# Binding a polar, loop-rich site on a DUF5655 protein

A surface of hydroxyls, amides and lysines is already well served by water, so a binder has to replace the interactions it displaces. That is the problem at this site on a DUF5655 domain-containing protein from Bacillota, where mostly polar side chains and a few aromatic rings sit largely on loops. The starting design is a helical minibinder of 93 residues.

All structures and binding outcomes here come from computation, and none from experiment.

Target sequence: MSERDNKLNIIEQFKILIKSIDKYDRHYYYLDLKNKKKPALIVMQLSHTGNGYINGSYVNTSAYKTTKAGDINIKNLTDAEIIQLIDEAIHNLT

Starting binder sequence: SEENEKKAYYLLKIADDIQDFLLENGVLTEEKYKKFIKKLEKLRKTLGGNSELYKKYKKIVSYVKKIRKSDEKEALKVYKKFEKAVYEFLEVL

Structure prediction before any mutation:
Amino acid sequence: MSERDNKLNIIEQFKILIKSIDKYDRHYYYLDLKNKKKPALIVMQLSHTGNGYINGSYVNTSAYKTTKAGDINIKNLTDAEIIQLIDEAIHNLT
Amino acid sequence: SEENEKKAYYLLKIADDIQDFLLENGVLTEEKYKKFIKKLEKLRKTLGGNSELYKKYKKIVSYVKKIRKSDEKEALKVYKKFEKAVYEFLEVL
């Protein structure tokens, strides 16, 4: 099982998330917000190589290296870290 | 083919690494530029005289050069053009 497939399996256990796929077959996961026009983007650009990002606006990023925009690269995160961050983001937004 | 799948993965890893570096640092440094060009040269050696692939390969390299010359405001915009060139190469691979 590829690094990307493993991450897909983990993230897709969160059934509340809505998936979108771009023209380059990169996966994005969103959370619909009750009183908002735009859903919250939680996981970005999960690529064939397992590269991707969790949106740092919704989680505590102090323990993680981030992009200049504050997002957390998930390439080298453990399954548990990815699960915990997504769970935290969902909790903070609901 | 298995060989083409390995070439595609190799190129996508280079693309992801360039994007990661730009997102973390804003610009491409001369040191990183040289490392990415060296990795792309390894791909070039596998193209076996295929002129269509080589033409698309050259476009990819030209965009890495343009990224190197870009400031923080423009680098990710040029990366999007590089990304398109990568996928155009993959379409004919």

Each variant makes one substitution in the template, the best binder so far, and is compared with it.

## 1. D20N

If the binder undergoes D20N, its complex with the target is predicted to form far less readily. Binder D20, on helix 1, hydrogen-bonds to target N51, Y53 and N73 and forms a salt bridge with target K75. Asparagine keeps the bonds to N51 and Y53 but loses the links to N73 and K75, and binder D17 also loses its bridge to K75. Leaving that lysine without these acidic partners may explain the cost in this template.

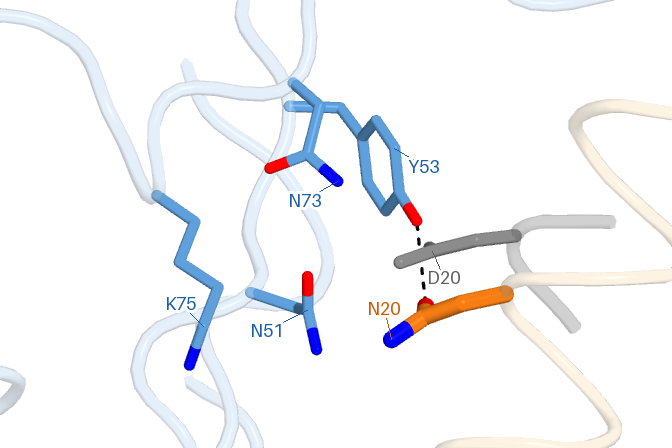
D20N, with the old side chain in gray, the new one in orange, and target N51, Y53, N73 and K75 in blue. Dashes in these pictures mark polar contacts in a single prediction; the discussion ignores those that don't recur across predictions.

## 2. D20E

D20E is flagged as probably far looser in predicted binding than the template. Glutamate preserves the charge but adds a methylene, and the complex can no longer be modelled reliably. The longer side chain may overshoot the polar groups of target N51, Y53 and N73, which suggests that charge alone is not enough here.

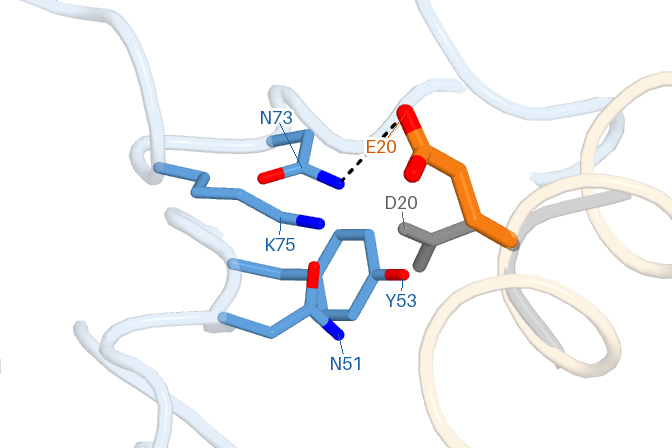
D20E beside target N51, Y53, N73 and K75.

## 3. G26E

Given G26E, the model expects essentially unaltered binding. Binder G26, in a loop, only grazes target K68. Glutamate rests against that lysine, but binder E72 loses its salt bridge to it. One contact seems to offset the other, and the substitution is not carried forward.

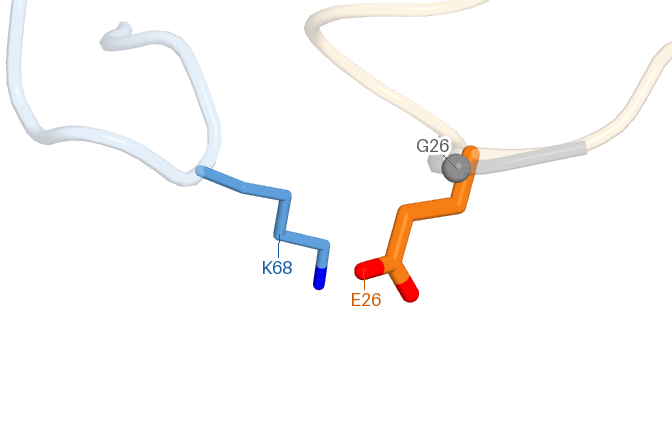
G26E beside target K68.

## 4. K84M

K84M may render the binder far less potent at binding the target, according to the prediction. Binder K84, on helix 4, makes only glancing contact with target Y24. Methionine finds no consistent partner, and the binder sits differently on the target. So slight an original contact does not explain so large a loss.

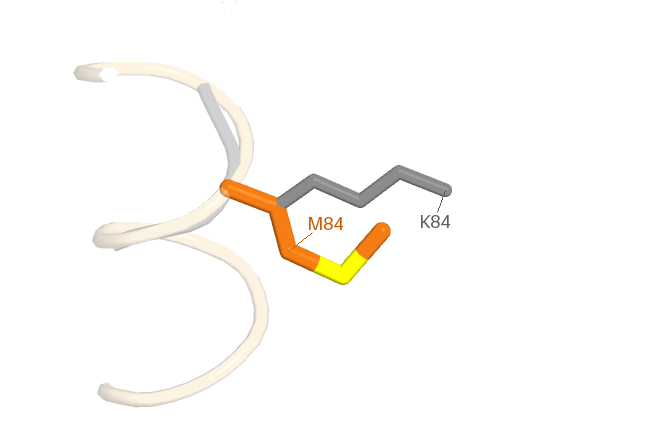
K84M, with the old binder laid onto the new pose and no target residue close enough to draw.

## 5. K13E

Introducing K13E is predicted to raise binding to the target. Binder K13, on helix 1, lies against target T49 but puts a positive charge near target K75. Glutamate keeps the T49 contact and forms a salt bridge with K75.

Binder D17 and D20 lose their own bridges to that lysine, and binder D16 loses its hydrogen bond to target S47. Turning repulsion into attraction apparently outweighs these losses. This variant becomes the template.

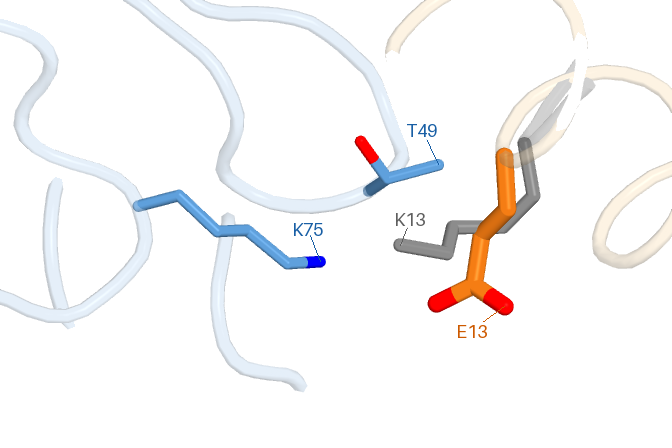
K13E beside target T49 and K75.

## 6. D20N

Here is what D20N does to the binder carrying E13: it raises predicted affinity. Aspartate and asparagine both hydrogen-bond to target Y53 and N73, so the contacts alone do not explain the gain.

The contrast with variant 1 suggests a reason. With binder E13 now pairing with target K75, position 20 may no longer need a charge. A neutral amide should be cheaper to remove from water and should ease repulsion among the acids of helix 1. The template now carries K13E and D20N.

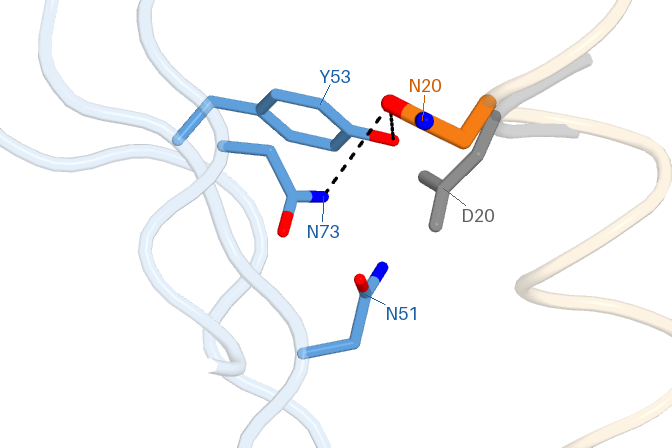
D20N beside target N51, Y53 and N73.

## 7. D16Y

If the binder undergoes D16Y, the complex is expected to form far less readily. Binder D16, on helix 1, hydrogen-bonds to target T49 and sits against target N51. With tyrosine, the model finds no dependable placement for the binder. The ring is plausibly too bulky for a spot where a short carboxylate meets the target loop.

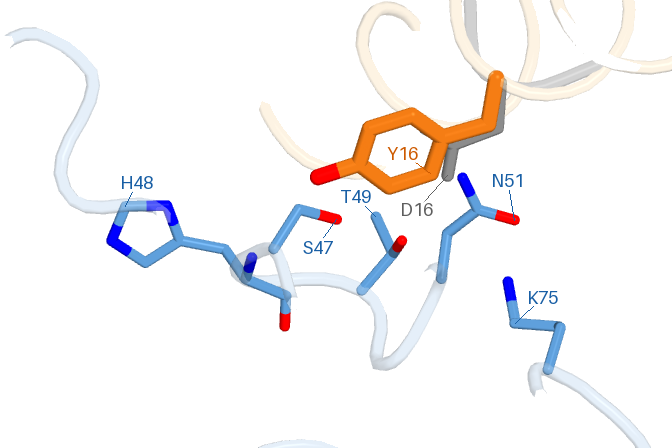
D16Y laid onto the earlier design's pose, with target S47, H48, T49, N51 and K75.

## 8. Q19R

The prediction flags Q19R as probably much looser than the template. Binder Q19, on helix 1, hydrogen-bonds to target Q45, whereas the arginine variant has no trustworthy bound arrangement. An amide can both donate and accept hydrogen bonds. Arginine's side chain only donates, and its added length and positive charge may also fit poorly.

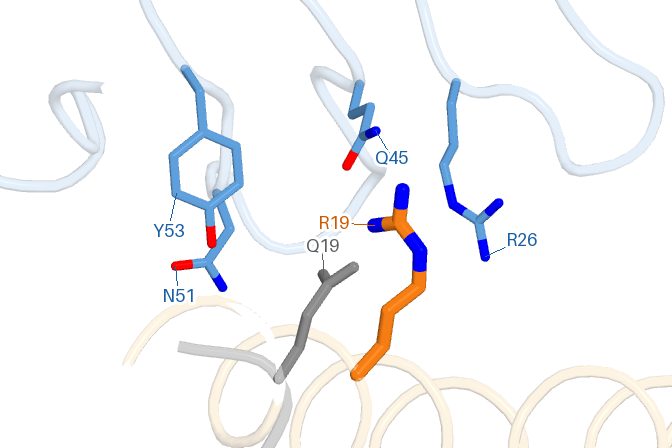
Q19R beside target R26, Q45, N51 and Y53.

## 9. E24P

Given E24P, the model expects greatly diminished binding. Binder E24, near the end of helix 1, lies along target K65 and forms a salt bridge with it. Proline gives up these interactions and merely brushes target T66, T67 and K68. It also lacks a backbone NH, so it could distort the helix next to binder L23, whose backbone hydrogen-bonds to that of target K68.

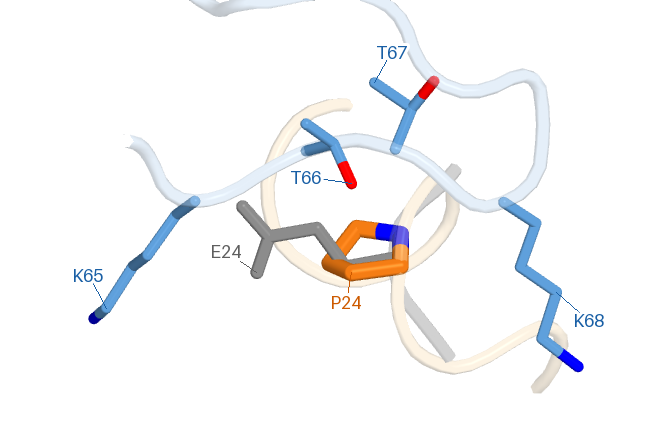
E24P beside target K65, T66, T67 and K68.

## 10. Q19K

Q19K may leave the binder far less potent than the template in modelled binding. As with arginine, replacing the glutamine that bonds to target Q45 leaves the binder's placement uncertain. Both results suggest that a long cation suits this spot poorly, though they do not separate the effect of charge from the loss of the amide.

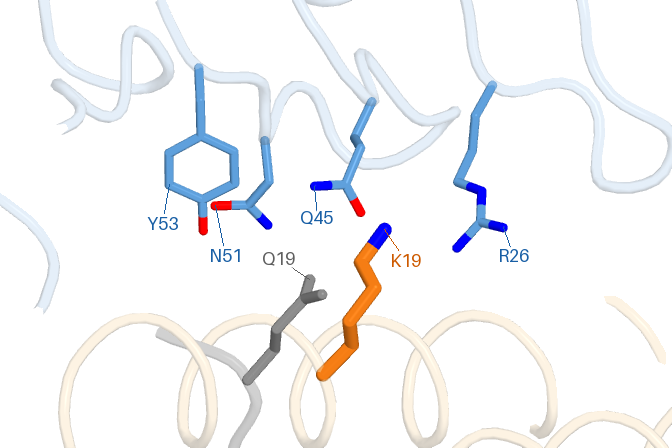
Q19K beside target R26, Q45, N51 and Y53.

## 11. D16T

Introducing D16T is predicted to lower binding sharply. Where aspartate engages target T49 and N51, threonine yields no reliable complex. Threonine is small, so bulk cannot account for both this result and that of D16Y. The shared cause may be removal of the carboxylate, a good hydrogen-bond acceptor for the hydroxyls of this target loop.

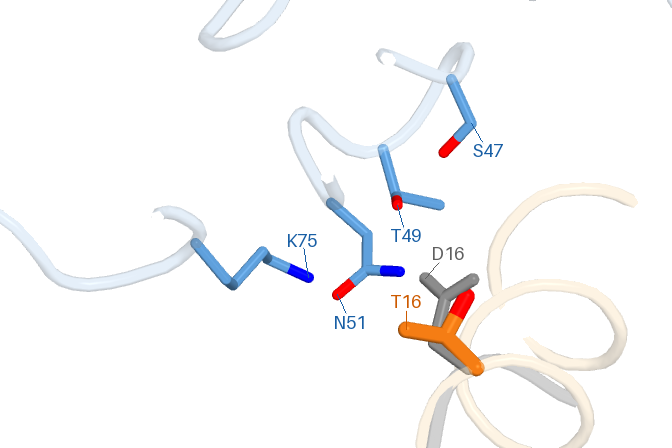
D16T laid onto the earlier design's pose, with target S47, T49, N51 and K75.

## 12. E72K

Here is what E72K does to this binder: it greatly lowers computed affinity. Binder E72, in a loop, forms a salt bridge with target K68. Lysine puts a positive charge beside that same residue, probably turning attraction into repulsion. This is the chemistry of K13E run in reverse.

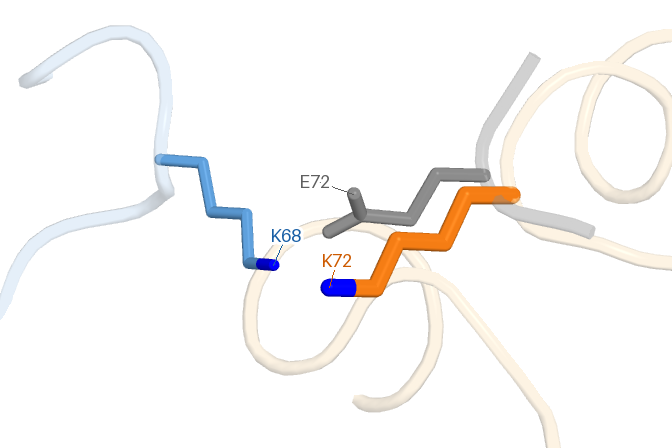
E72K beside target K68.

## 13. L12K

If the binder undergoes L12K, the complex is predicted to form far less readily. Binder L12, on helix 1, only skims target H48 and T49 in this template, yet the lysine variant cannot be placed with any certainty. Those light contacts do not explain the size of the effect. A charge may be costly in a partly sheltered spot, or leucine may support the binder's own fold.

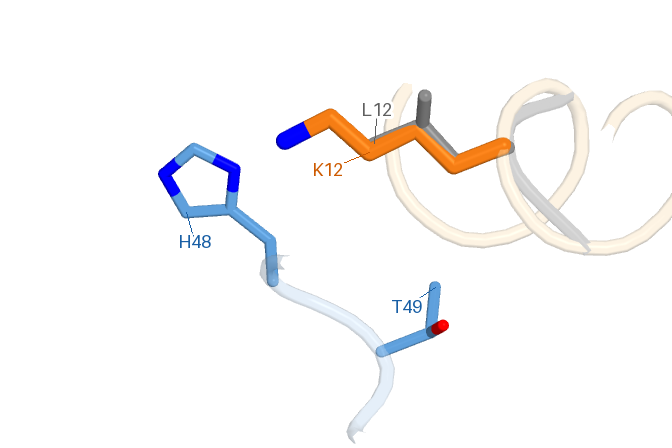
L12K laid onto the earlier design's pose, with target H48 and T49.

## 14. Y87L

Y87L is flagged as probably far looser in modelled binding than the template. Binder Y87, on helix 4, leans on target Y24, and with leucine no well-defined complex emerges. Leucine is hydrophobic but lacks tyrosine's reach, flat ring and hydroxyl, so hydrophobicity alone appears insufficient.

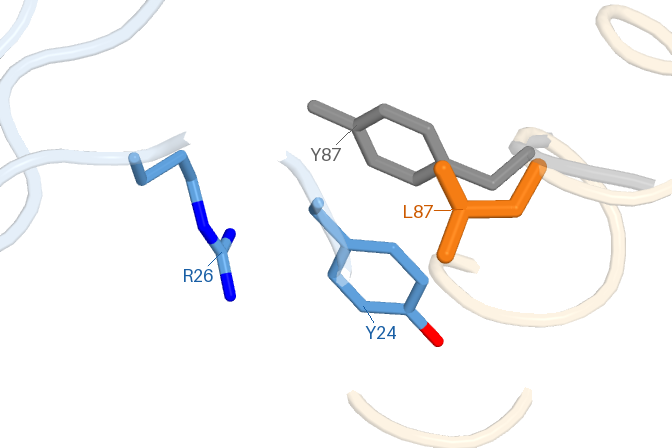
Y87L laid onto the earlier design's pose, with target Y24 and R26.

## 15. Y9K

Given Y9K, the model expects diminished binding. Binder Y9, early in helix 1, rests on target T49, while lysine makes no lasting contact with the target. A broad, rigid ring probably covers the threonine better than a flexible chain whose charged tip prefers water.

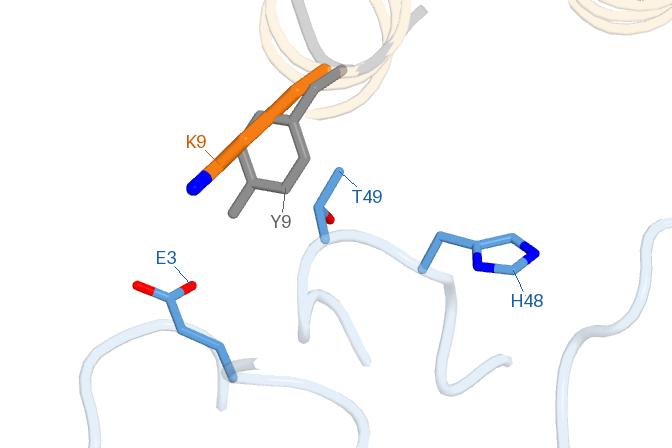
Y9K beside target E3, H48 and T49.

## 16. E24Y

E24Y may render the binder more potent than the template in predicted binding. The salt bridge to target K65 disappears, but the tyrosine lies against target K65, T66, T67 and N73 and hydrogen-bonds to the backbones of K65 and N73. Elsewhere, binder D16 regains its bond to target S47, and binder N20 settles against target Y53.

The broader fit seems to more than repay the lost charge pair, whereas proline removed it and offered little in return. E24Y joins K13E and D20N in the template.

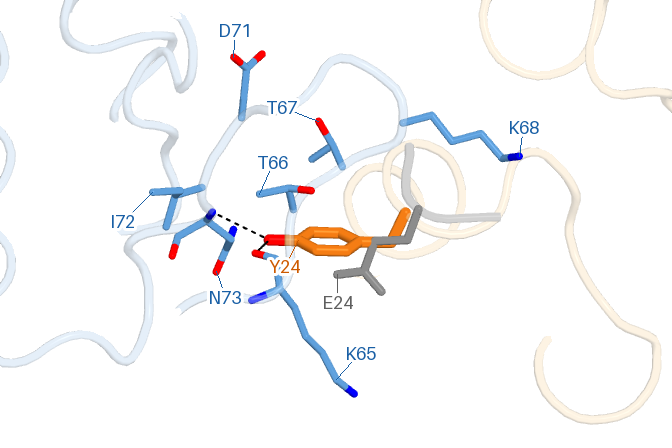
E24Y beside target K65, T66, T67, K68, D71, I72 and N73.

## 17. L12A

Introducing L12A is expected to lower binding to the target. In the current template, binder L12 sits against target H48. Alanine scarcely reaches H48 or T49, and a new contact between binder Y9 and target H48 apparently fails to compensate. Together with L12K, this suggests a preference for a sizeable nonpolar side chain, and the template keeps its leucine.

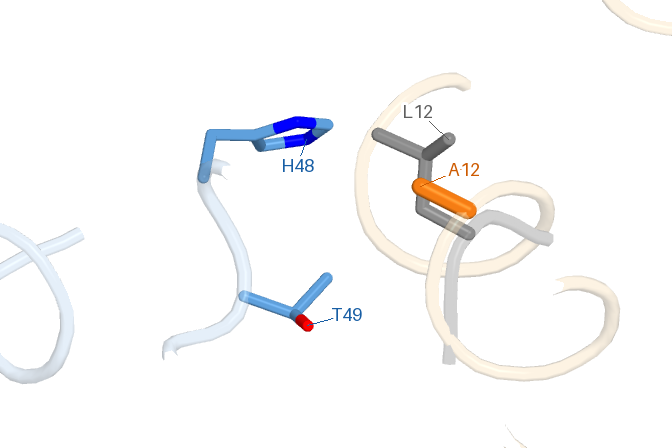
L12A beside target H48 and T49.

## The resulting design

The best design is variant 16, which carries K13E, D20N and E24Y. It is predicted to bind far better than the starting design, and its interface is modelled with confidence.

Final binder sequence: SEENEKKAYYLLEIADDIQNFLLYNGVLTEEKYKKFIKKLEKLRKTLGGNSELYKKYKKIVSYVKKIRKSDEKEALKVYKKFEKAVYEFLEVL

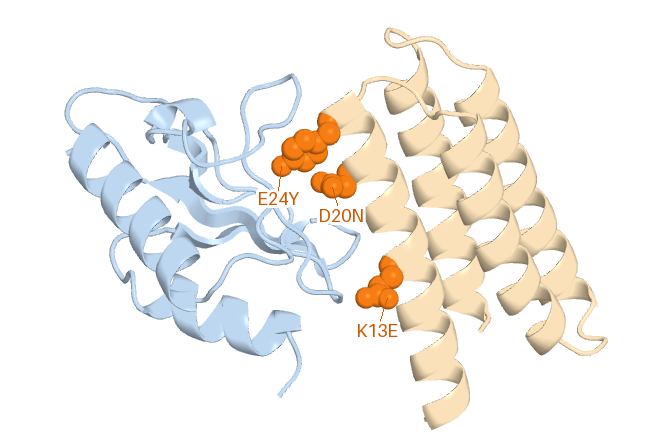
The whole final complex, with the target in pale blue, the binder in pale orange, and the side chains changed by K13E, D20N and E24Y as orange spheres.

## What this target wants from a binder

The predictions favor a helix 1 with a closely matched polar center. Binder D16 offers a short carboxylate to target S47 and T49, binder Q19 an amide to target Q45, and binder E13 an acid to target K75. With E13 present, neutral N20 is the preferred partner for target Y53 and N73.

Nonpolar and aromatic side chains are favored on either side of this center. Binder Y9 and L12 cover target T49 and H48. Binder L23 meets target Y53 and T67, while binder Y24 spreads over target K65 to T67 and N73. Beyond helix 1, the modelled interface pairs the binder's acidic E72 and E83 with target K68 and R26, respectively, and sets the ring of binder Y87 on target Y24. Binder L23 and E83 are never substituted, so their roles rest on contacts alone.

The predictions disfavor lysine at binder positions 9, 12, 13, 19 and 72, arginine at 19, tyrosine or threonine at 16, glutamate at 20, proline at 24, alanine at 12 and leucine at 87. They also favor K84 over methionine, for reasons the contacts leave unclear. Neutralizing binder D20 is favored only once E13 is in place to pair with target K75, so each charge is best judged together with its neighbors.